The starting design is a 72-residue minibinder with one helix and four strands, and its target is a bacterial glutathione S-transferase. None of the binders here has been made or tested, so every structure and every effect on binding is a prediction.

Target sequence: MPLSNYYNMVKTVLLEKGMDFEEMLILPNQESDFLGKSPMGKVPAMETEQGFLTETGVMIDYLDSLGQGESFYPADPFEKAKVQEMIRYLELYVELPARRLYGEVFFGRPATDELKKEVKPQLEKGFASFNRLAKFSPYLCGEQLTYADFYFRFSMNLAMTACKRALDWDVAAEMPRNNELIARLDERASIQRVLADQKKKA

Starting binder: GIEVEIDDNEDAIEEAADQWASLAFSFAPDGNLDDLDFRFEVEEDEEEGTTTRDLYAERDGETVVSLRVIIR

Predicted complex (target, then binder):
Amino acid sequence: MPLSNYYNMVKTVLLEKGMDFEEMLILPNQESDFLGKSPMGKVPAMETEQGFLTETGVMIDYLDSLGQGESFYPADPFEKAKVQEMIRYLELYVELPARRLYGEVFFGRPATDELKKEVKPQLEKGFASFNRLAKFSPYLCGEQLTYADFYFRFSMNLAMTACKRALDWDVAAEMPRNNELIARLDERASIQRVLADQKKKA
Amino acid sequence: GIEVEIDDNEDAIEEAADQWASLAFSFAPDGNLDDLDFRFEVEEDEEEGTTTRDLYAERDGETVVSLRVIIR
Repeated sequence: MPLSNYYNMVKTVLLEKGMDFEEMLILPNQESDFLGKSPMGKVPAMETEQGFLTETGVMIDYLDSLGQGESFYPADPFEKAKVQEMIRYLELYVELPARRLYGEVFFGRPATDELKKEVKPQLEKGFASFNRLAKFSPYLCGEQLTYADFYFRFSMNLAMTACKRALDWDVAAEMPRNNELIARLDERASIQRVLADQKKKA
Repeated sequence: GIEVEIDDNEDAIEEAADQWASLAFSFAPDGNLDDLDFRFEVEEDEEEGTTTRDLYAERDGETVVSLRVIIR
């Protein structure tokens, strides 16, 4: 089974930090054994010696706190908070509203006009807010590559595609820096490895 | 091809759509949002209570990757 954007974000971080890991392919479900590991029945879930963690933001912060390999947070506490802020905006105000369109765009299950009327203003506000925060100099939060860029890489292309195909809104054309940053990030060996591994599963 | 079974609920469908799209776009080497066309075939089996969705990602009229999803 192919891996989701959320999993690919965490895998990129593990590869960048040179950490060992084992992949287990489990689909979202509501079986009691899985709910004991992932209370929402969602993926990914990460097993540690102390138990399971869910939520990709939590996983990234946990992995960063272990101190192995490079940190992709700035050392300054305020600048670190700005990276965390960017990640939350991408997750809450761009990806979550966009995911409501994925069934139509990628699965052929039409979204209602009522849903689109609800979601489009949410995405307009979300992308506008993202643009006010993003520096693109050359990375989202400044000169330093951060965890926000890894979040961005695996969510933004799907969100923009959903906007174009379900809402007739060409975000990529209006915000050309998005594809420029994606192209820059795709030069990294970690991301190339994630994409290559994804192809092998096909 | 690849075949998977998922629960008939919105969270599972949303996640499956994400996983499928992520796979399909790994075959779009330019990262171009317009590189792929998505095609769908749906068959319902009322006696078994399942829906089968065959998903195709195409470039220049050729299927580059496909996925069968059985929804119970």

The binder's helix lies across the target. Near one end, its E15 and D18 form salt bridges with target R99. Further along, its A21 and F25 rest on target F106 and L158, while its L23, S26 and F27 meet the target's C-terminal stretch. Side chains from the binder's strands gather around target F106 and F107, and a binder loop reaches target K164 and R165. Each mutant of the binder is compared with the parent sequence, meaning the best design up to that point.

I2E/L23N/F25W changes three hydrophobic residues: I2 touches target A202, L23 touches target P2, Q198 and A202, and F25 lies against target F106, L158 and T161. The modelled interaction gets weaker. E2 hydrogen bonds to the backbone of target M1, N23 keeps only target P2, and W25 moves over to target R153, F154 and N157. Lost nonpolar contact around target A202 may be part of the cost.

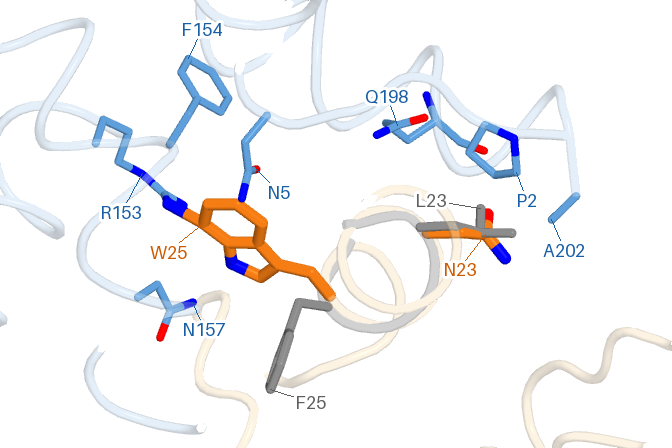
F25W and L23N near target P2, R153, F154, N157 and A202, with old side chains in gray, new ones in orange and target residues in blue. The close-ups each come from a single predicted structure, whose polar contacts are dashed; the discussion ignores those that don't recur across predictions.

In S26E/R53Q, the serine sits against target Q198 and bonds through its backbone to target K199, while the arginine contacts target F107 and R109. This pair is expected to hurt. Q53 keeps the hydrogen bond to the target F107 backbone and adds one to R109, but E26 loses its bond to K199. Glutamate may be too long for this spot.

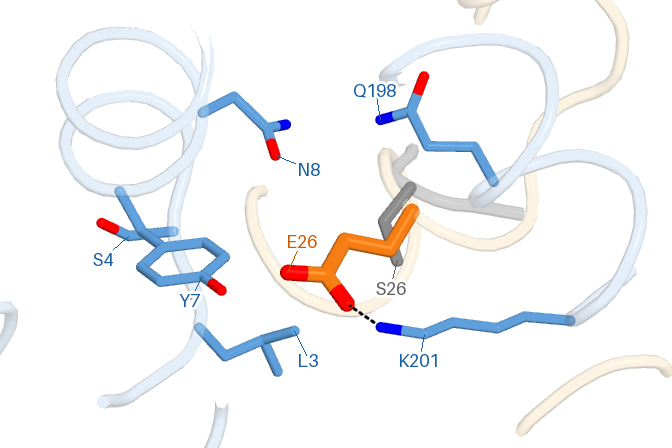
S26E near target Y7, N8, Q198 and K201, with the old binder overlaid on the new pose.

A21M/L23F enlarges two helix residues, one facing target F106 and L158, the other target P2, Q198 and A202. The modelled interaction gets much weaker. Both keep their partners, and F23 adds target K201, but binder F25 slips off target F106. The extra bulk plausibly disturbs how the helix sits.

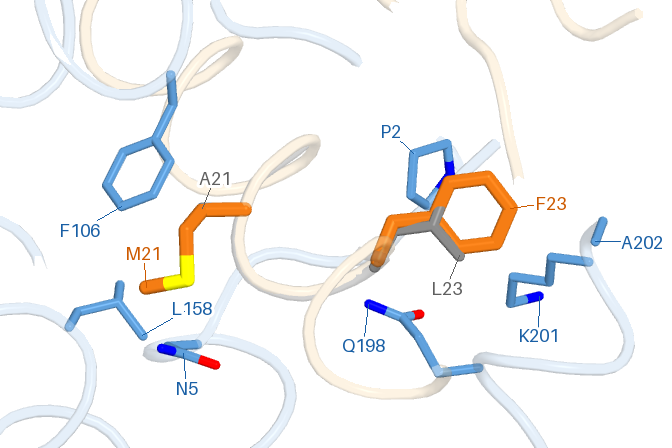
A21M and L23F with target P2, F106, L158, Q198, K201 and A202.

Q19V/A21F/S22T alters the middle of the helix, where Q19 lies along target M1 to S4, A21 meets target F106 and L158, and S22 only grazes the surface. It is expected to hurt badly. The mutant has no reliable predicted placement, so its contacts cannot be read. Crowding at position 21 is one possibility, and valine and threonine are also relatively poor helix formers.

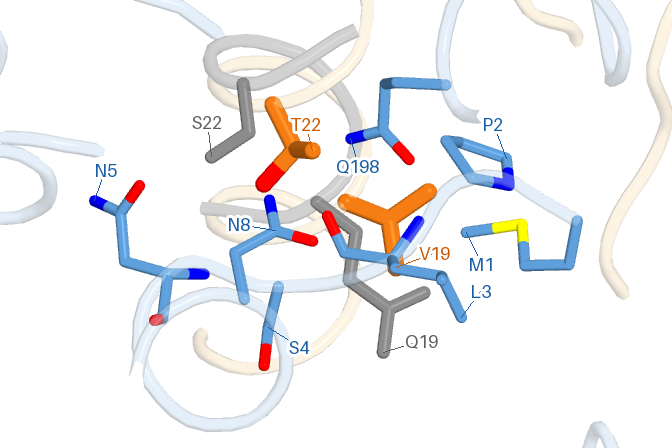
Q19V and S22T near target M1 to N5, with the mutant superimposed on the parent's pose.

E10D/D34T/L55E changes the salt-bridge partners of target R109 and K164, along with a leucine resting on target F107. Here the modelled interaction becomes far weaker, and the binder's position is too uncertain to assign contacts. A charge in the hydrophobic cluster around F107 is a reasonable suspect, though its effect is not isolated.

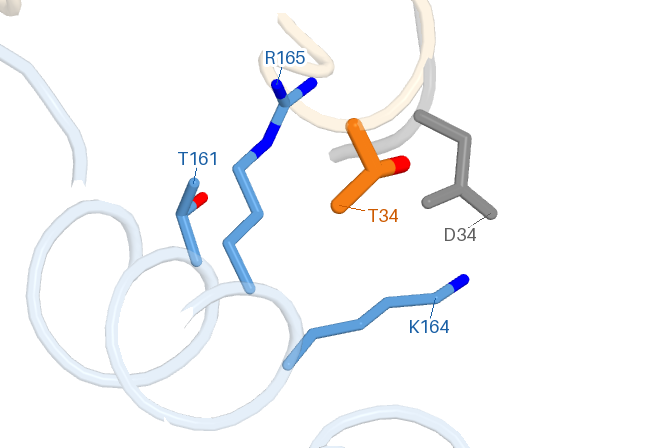
D34T beside target T161, K164 and R165.

V4M/Q19L/S26Y acts at both ends of the target chain: V4 touches target M1, Q19 touches target M1 to S4, and S26 meets target Q198 and K199. The combination is expected to hurt. M4 shifts to target L27, L19 gives up M1, and Y26 lies against target L195, Q198 and K199 without the old backbone hydrogen bond. Binder E14 and F25 also lose contacts, suggesting a shift of the helix.

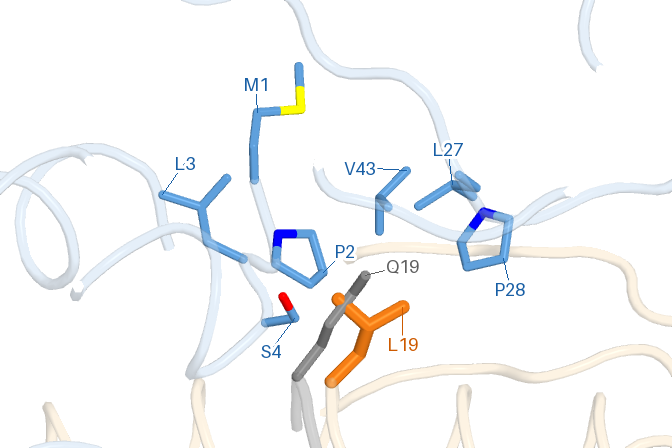
Q19L with target M1 to S4, L27, P28 and V43.

E14F/S26A replaces a glutamate lying against target R99 and the serine beside target Q198 and K199. The result is a much weaker modelled interaction. F14 hardly reaches R99, and A26 still touches Q198 but loses the bond to K199. Removing an acid near the arginine and a polar group near the glutamine could both contribute.

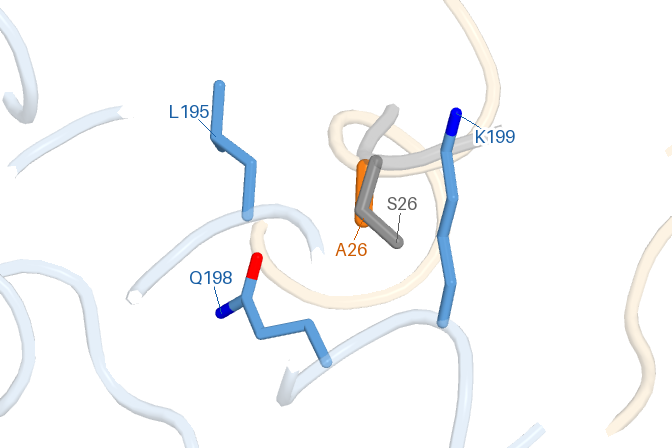
S26A next to target L195, Q198 and K199.

S22N/F25E takes a serine that only brushes the target and the phenylalanine on target F106, L158 and T161. The modelled interaction gets stronger, and this mutant becomes the parent sequence. N22 fits against target L3, S4 and N5, hydrogen bonding to the L3 backbone and, through its own backbone, to target Q198. E25 forms a salt bridge with target R153 and a hydrogen bond with N157. Nearby, binder S26 gains hydrogen bonds to target L195 and Q198. Together the substitutions seem to trade a hydrophobic contact for a well-matched polar network.

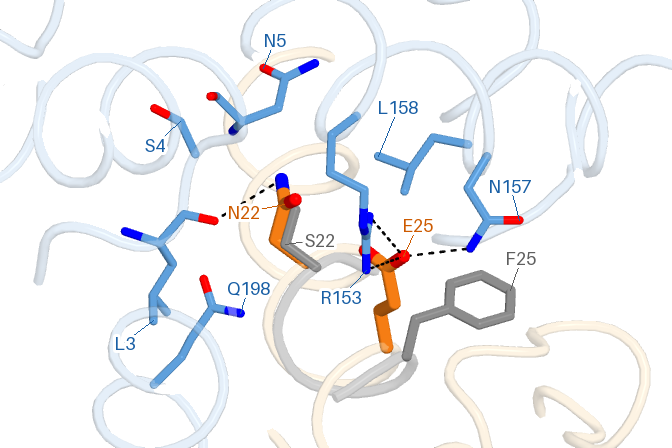
S22N and F25E with target L3, S4, N5, R153, N157 and Q198.

A21Q/D34R/R53E lengthens the alanine on target F106 and L158 and reverses two charges: D34 pairs with target K164, and R53 holds target F107. These changes are expected to hurt substantially. Q21 keeps its neighbors and E53 gains a salt bridge to target R109, but R34 loses K164, and binder N22 loses its bond to target Q198. Bulk at position 21 and a positive charge near target K164 and R165 are both plausible causes.

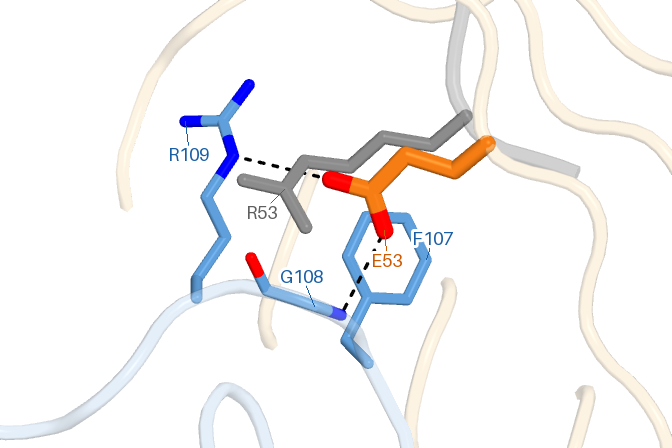
R53E alongside target F107, G108 and R109.

D34Y/R53Q revisits the aspartate paired with target K164 and the arginine on target F107. The modelled interaction stays about the same, and the parent sequence is kept. Y34 lies against target T161 and K164 and bonds through its backbone to target R165, while Q53 preserves the F107 contacts. The salt bridges from binder D34 and E10 both vanish, so they appear dispensable here, perhaps offset by the tyrosine's packing.

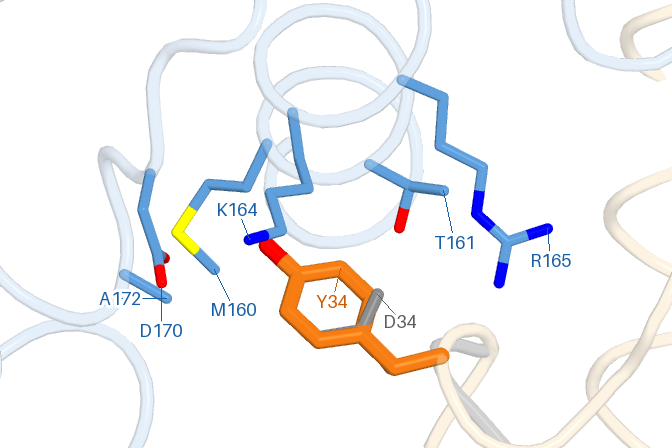
D34Y near target M160, T161, K164 and R165.

N22S/L55T restores serine where asparagine meets target L3 to N5 and Q198, and shortens a leucine on target F107. The modelled interaction weakens. S22 keeps S4 and Q198 but loses the hydrogen bond to L3, and T55 still touches F107. The missing bond and a smaller, more polar neighbor for the ring may each cost something.

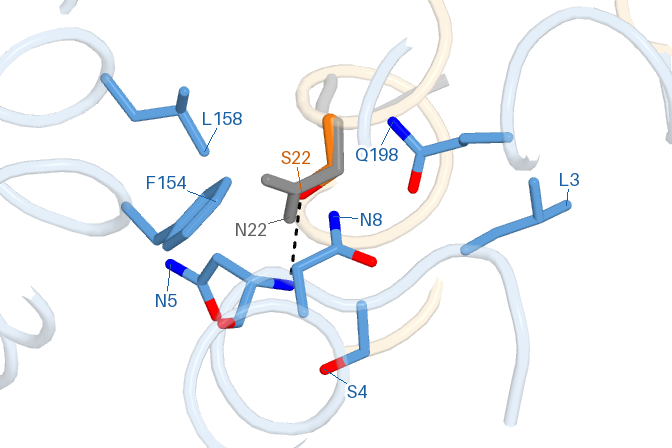
N22S among target L3, S4, N5 and Q198.

L23R/L33G swaps out two leucines, the first touching target L3 and A202, the second target F106, L158 and T161. It is expected to hurt a great deal. R23 hydrogen bonds to the target backbone from Q198 to K200, but G33 retains only its backbone bond to target R165, and binder N22 lets go of L3. Glycine probably leaves a gap and loosens the loop, while the arginine may displace its neighbor.

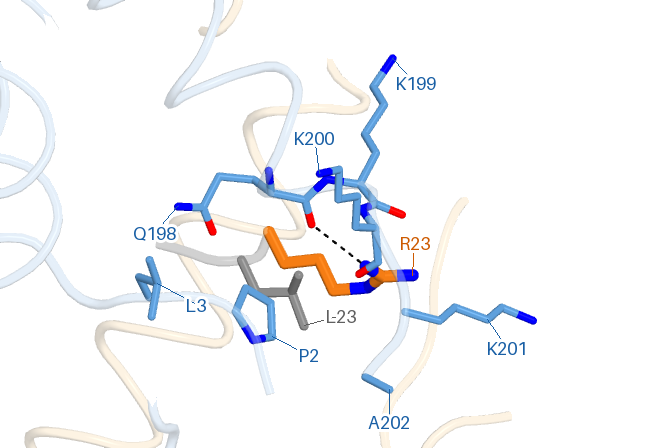
L23R with target P2, L3 and Q198 to A202.

In I13M/A17Y/R53W, all three original residues touch target F107, with I13 also reaching target R109 and A17 target Y102. The modelled interaction gets far weaker. Y17 adds target G103 and a hydrogen bond to R109, but M13 leaves F107 and W53 loses the hydrogen bond to its backbone. The space around this ring may be too tight for such large side chains.

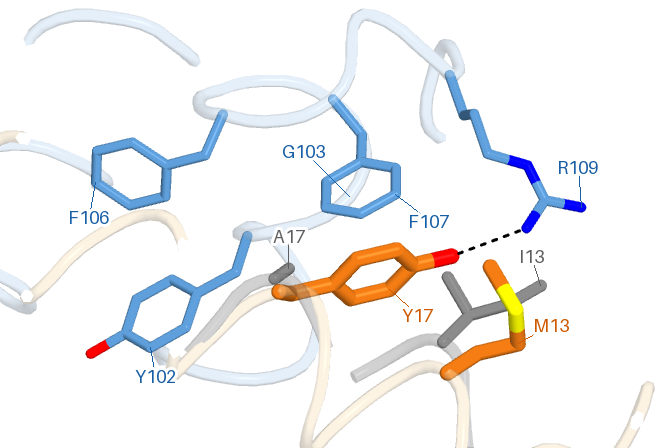
A17Y and I13M around target Y102, G103, F106, F107 and R109.

D7P/W20F/D30G replaces two aspartates that have no lasting contact with the target, plus a tryptophan that rests on target F106 and hydrogen bonds to its backbone. This set is expected to help, and all three substitutions join the parent sequence. P7 and G30 still make no steady contact, F20 only skims F106, and binder A17 now touches that ring. The contacts do not explain the gain, which might come from altered backbone preferences or less charge on a very acidic binder.

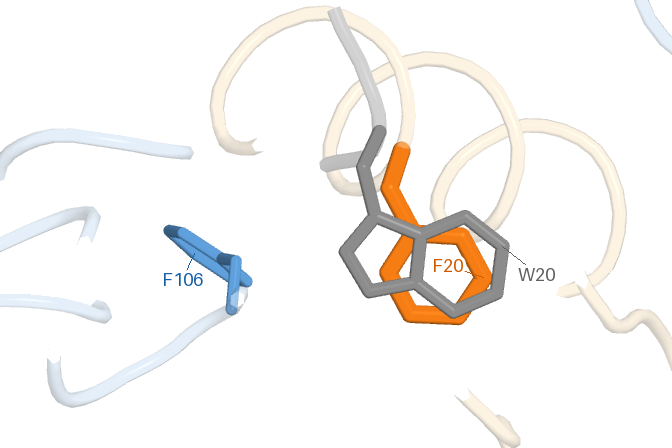
W20F beside target F106.

E15D/F38L trims two side chains: E15 touches target P28 and V43 while pairing with target R99, and F38 lies against target F106 and R165. A weaker modelled interaction follows. D15 keeps the salt bridge and P28 but no longer reaches V43, and L38 keeps both partners. Side-chain reach and size appear to matter even when charge and hydrophobic character are conserved.

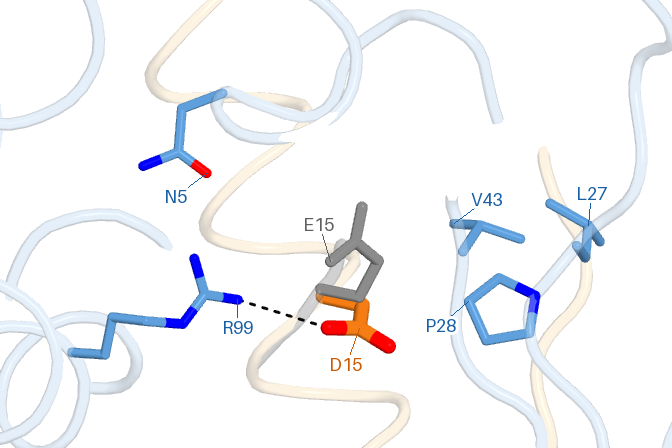
E15D with target P28, V43 and R99.

N22V/F38Q/F40V changes N22, which in this parent bonds through its backbone to target Q198, and two rings, F38 on target F106 and R165 and F40 on target F106 to G108. The mutant is expected to hurt severely. V22 touches target L3 to N5 and Q198 without the hydrogen bond, Q38 bonds to target V105, F106 and R165, and V40 is almost out of reach. New polar bonds apparently cannot make up for the lost aromatic cover and the change at position 22.

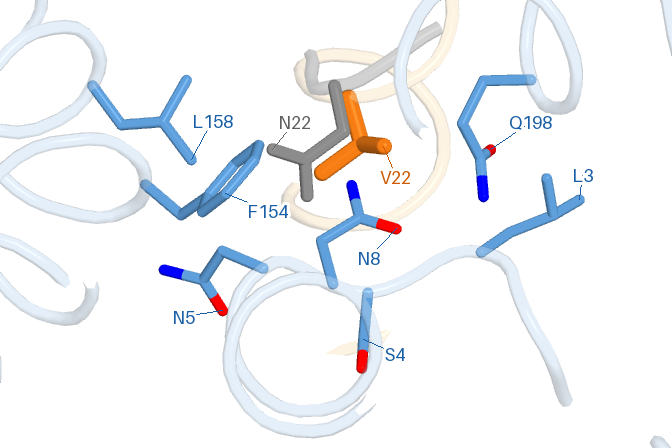
N22V near target L3, S4, N5 and Q198.

I2Q/L36H/I71W involves an isoleucine on target K201 and A202, a leucine whose backbone bonds to target R165, and an isoleucine on target F107. The modelled interaction weakens sharply. All those contacts survive, and Q2 adds hydrogen bonds to the target backbone at M1 and K201, so the local picture gives no clear cause. Elsewhere, binder D18, S26 and L33 lose contacts with target Y102, Q198 and F106, respectively, hinting at a wider disturbance.

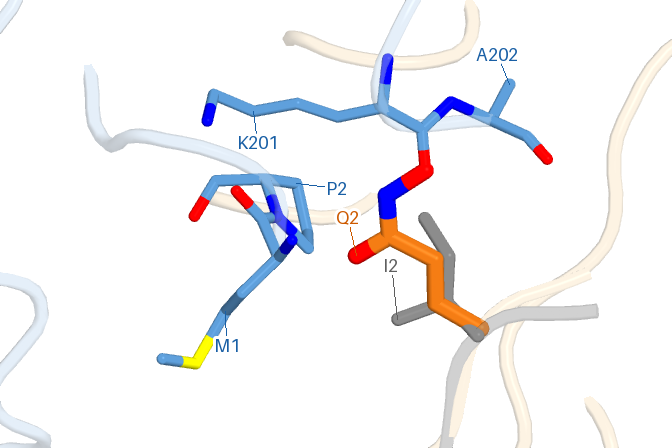
I2Q with target M1, P2, K201 and A202.

The best design overall carries D7P/W20F/S22N/F25E/D30G. Its predicted interface is confident, and its modelled interaction is much stronger than that of the starting design.

Final binder: GIEVEIPDNEDAIEEAADQFANLAESFAPGGNLDDLDFRFEVEEDEEEGTTTRDLYAERDGETVVSLRVIIR

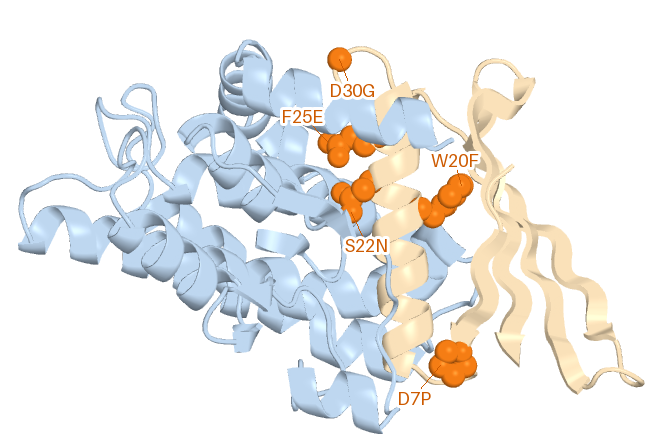
The whole final complex, with the target in pale blue, the binder in pale orange and side chains that differ from the start as orange spheres.

For this target, the predictions favor a close hydrophobic fit around its F106 and F107. The binder supplies this with aromatic F38 and F40, aliphatic I13, L33, L55, V69 and I71, and small alanines at 16, 17 and 21. Around that core they favor acids facing the target's arginines: binder E14, E15 and D18 at R99, and binder E25 at R153. Asparagine at 22 and serine at 26 suit the polar surface near target Q198, while binder I2 and L23 give nonpolar contact with target A202. Binder positions 34 and 53 have some latitude, accepting tyrosine and glutamine together.

Because the substitutions come in groups, lessons about single positions remain inferences. With that caution, the predictions argue against enlarging binder positions 17 and 21, replacing the serine at 26, shortening the glutamate at 15, or putting smaller or polar residues into the hydrophobic cluster. They favor new hydrogen bonds and salt bridges where these leave the fit around target F106 and F107 intact.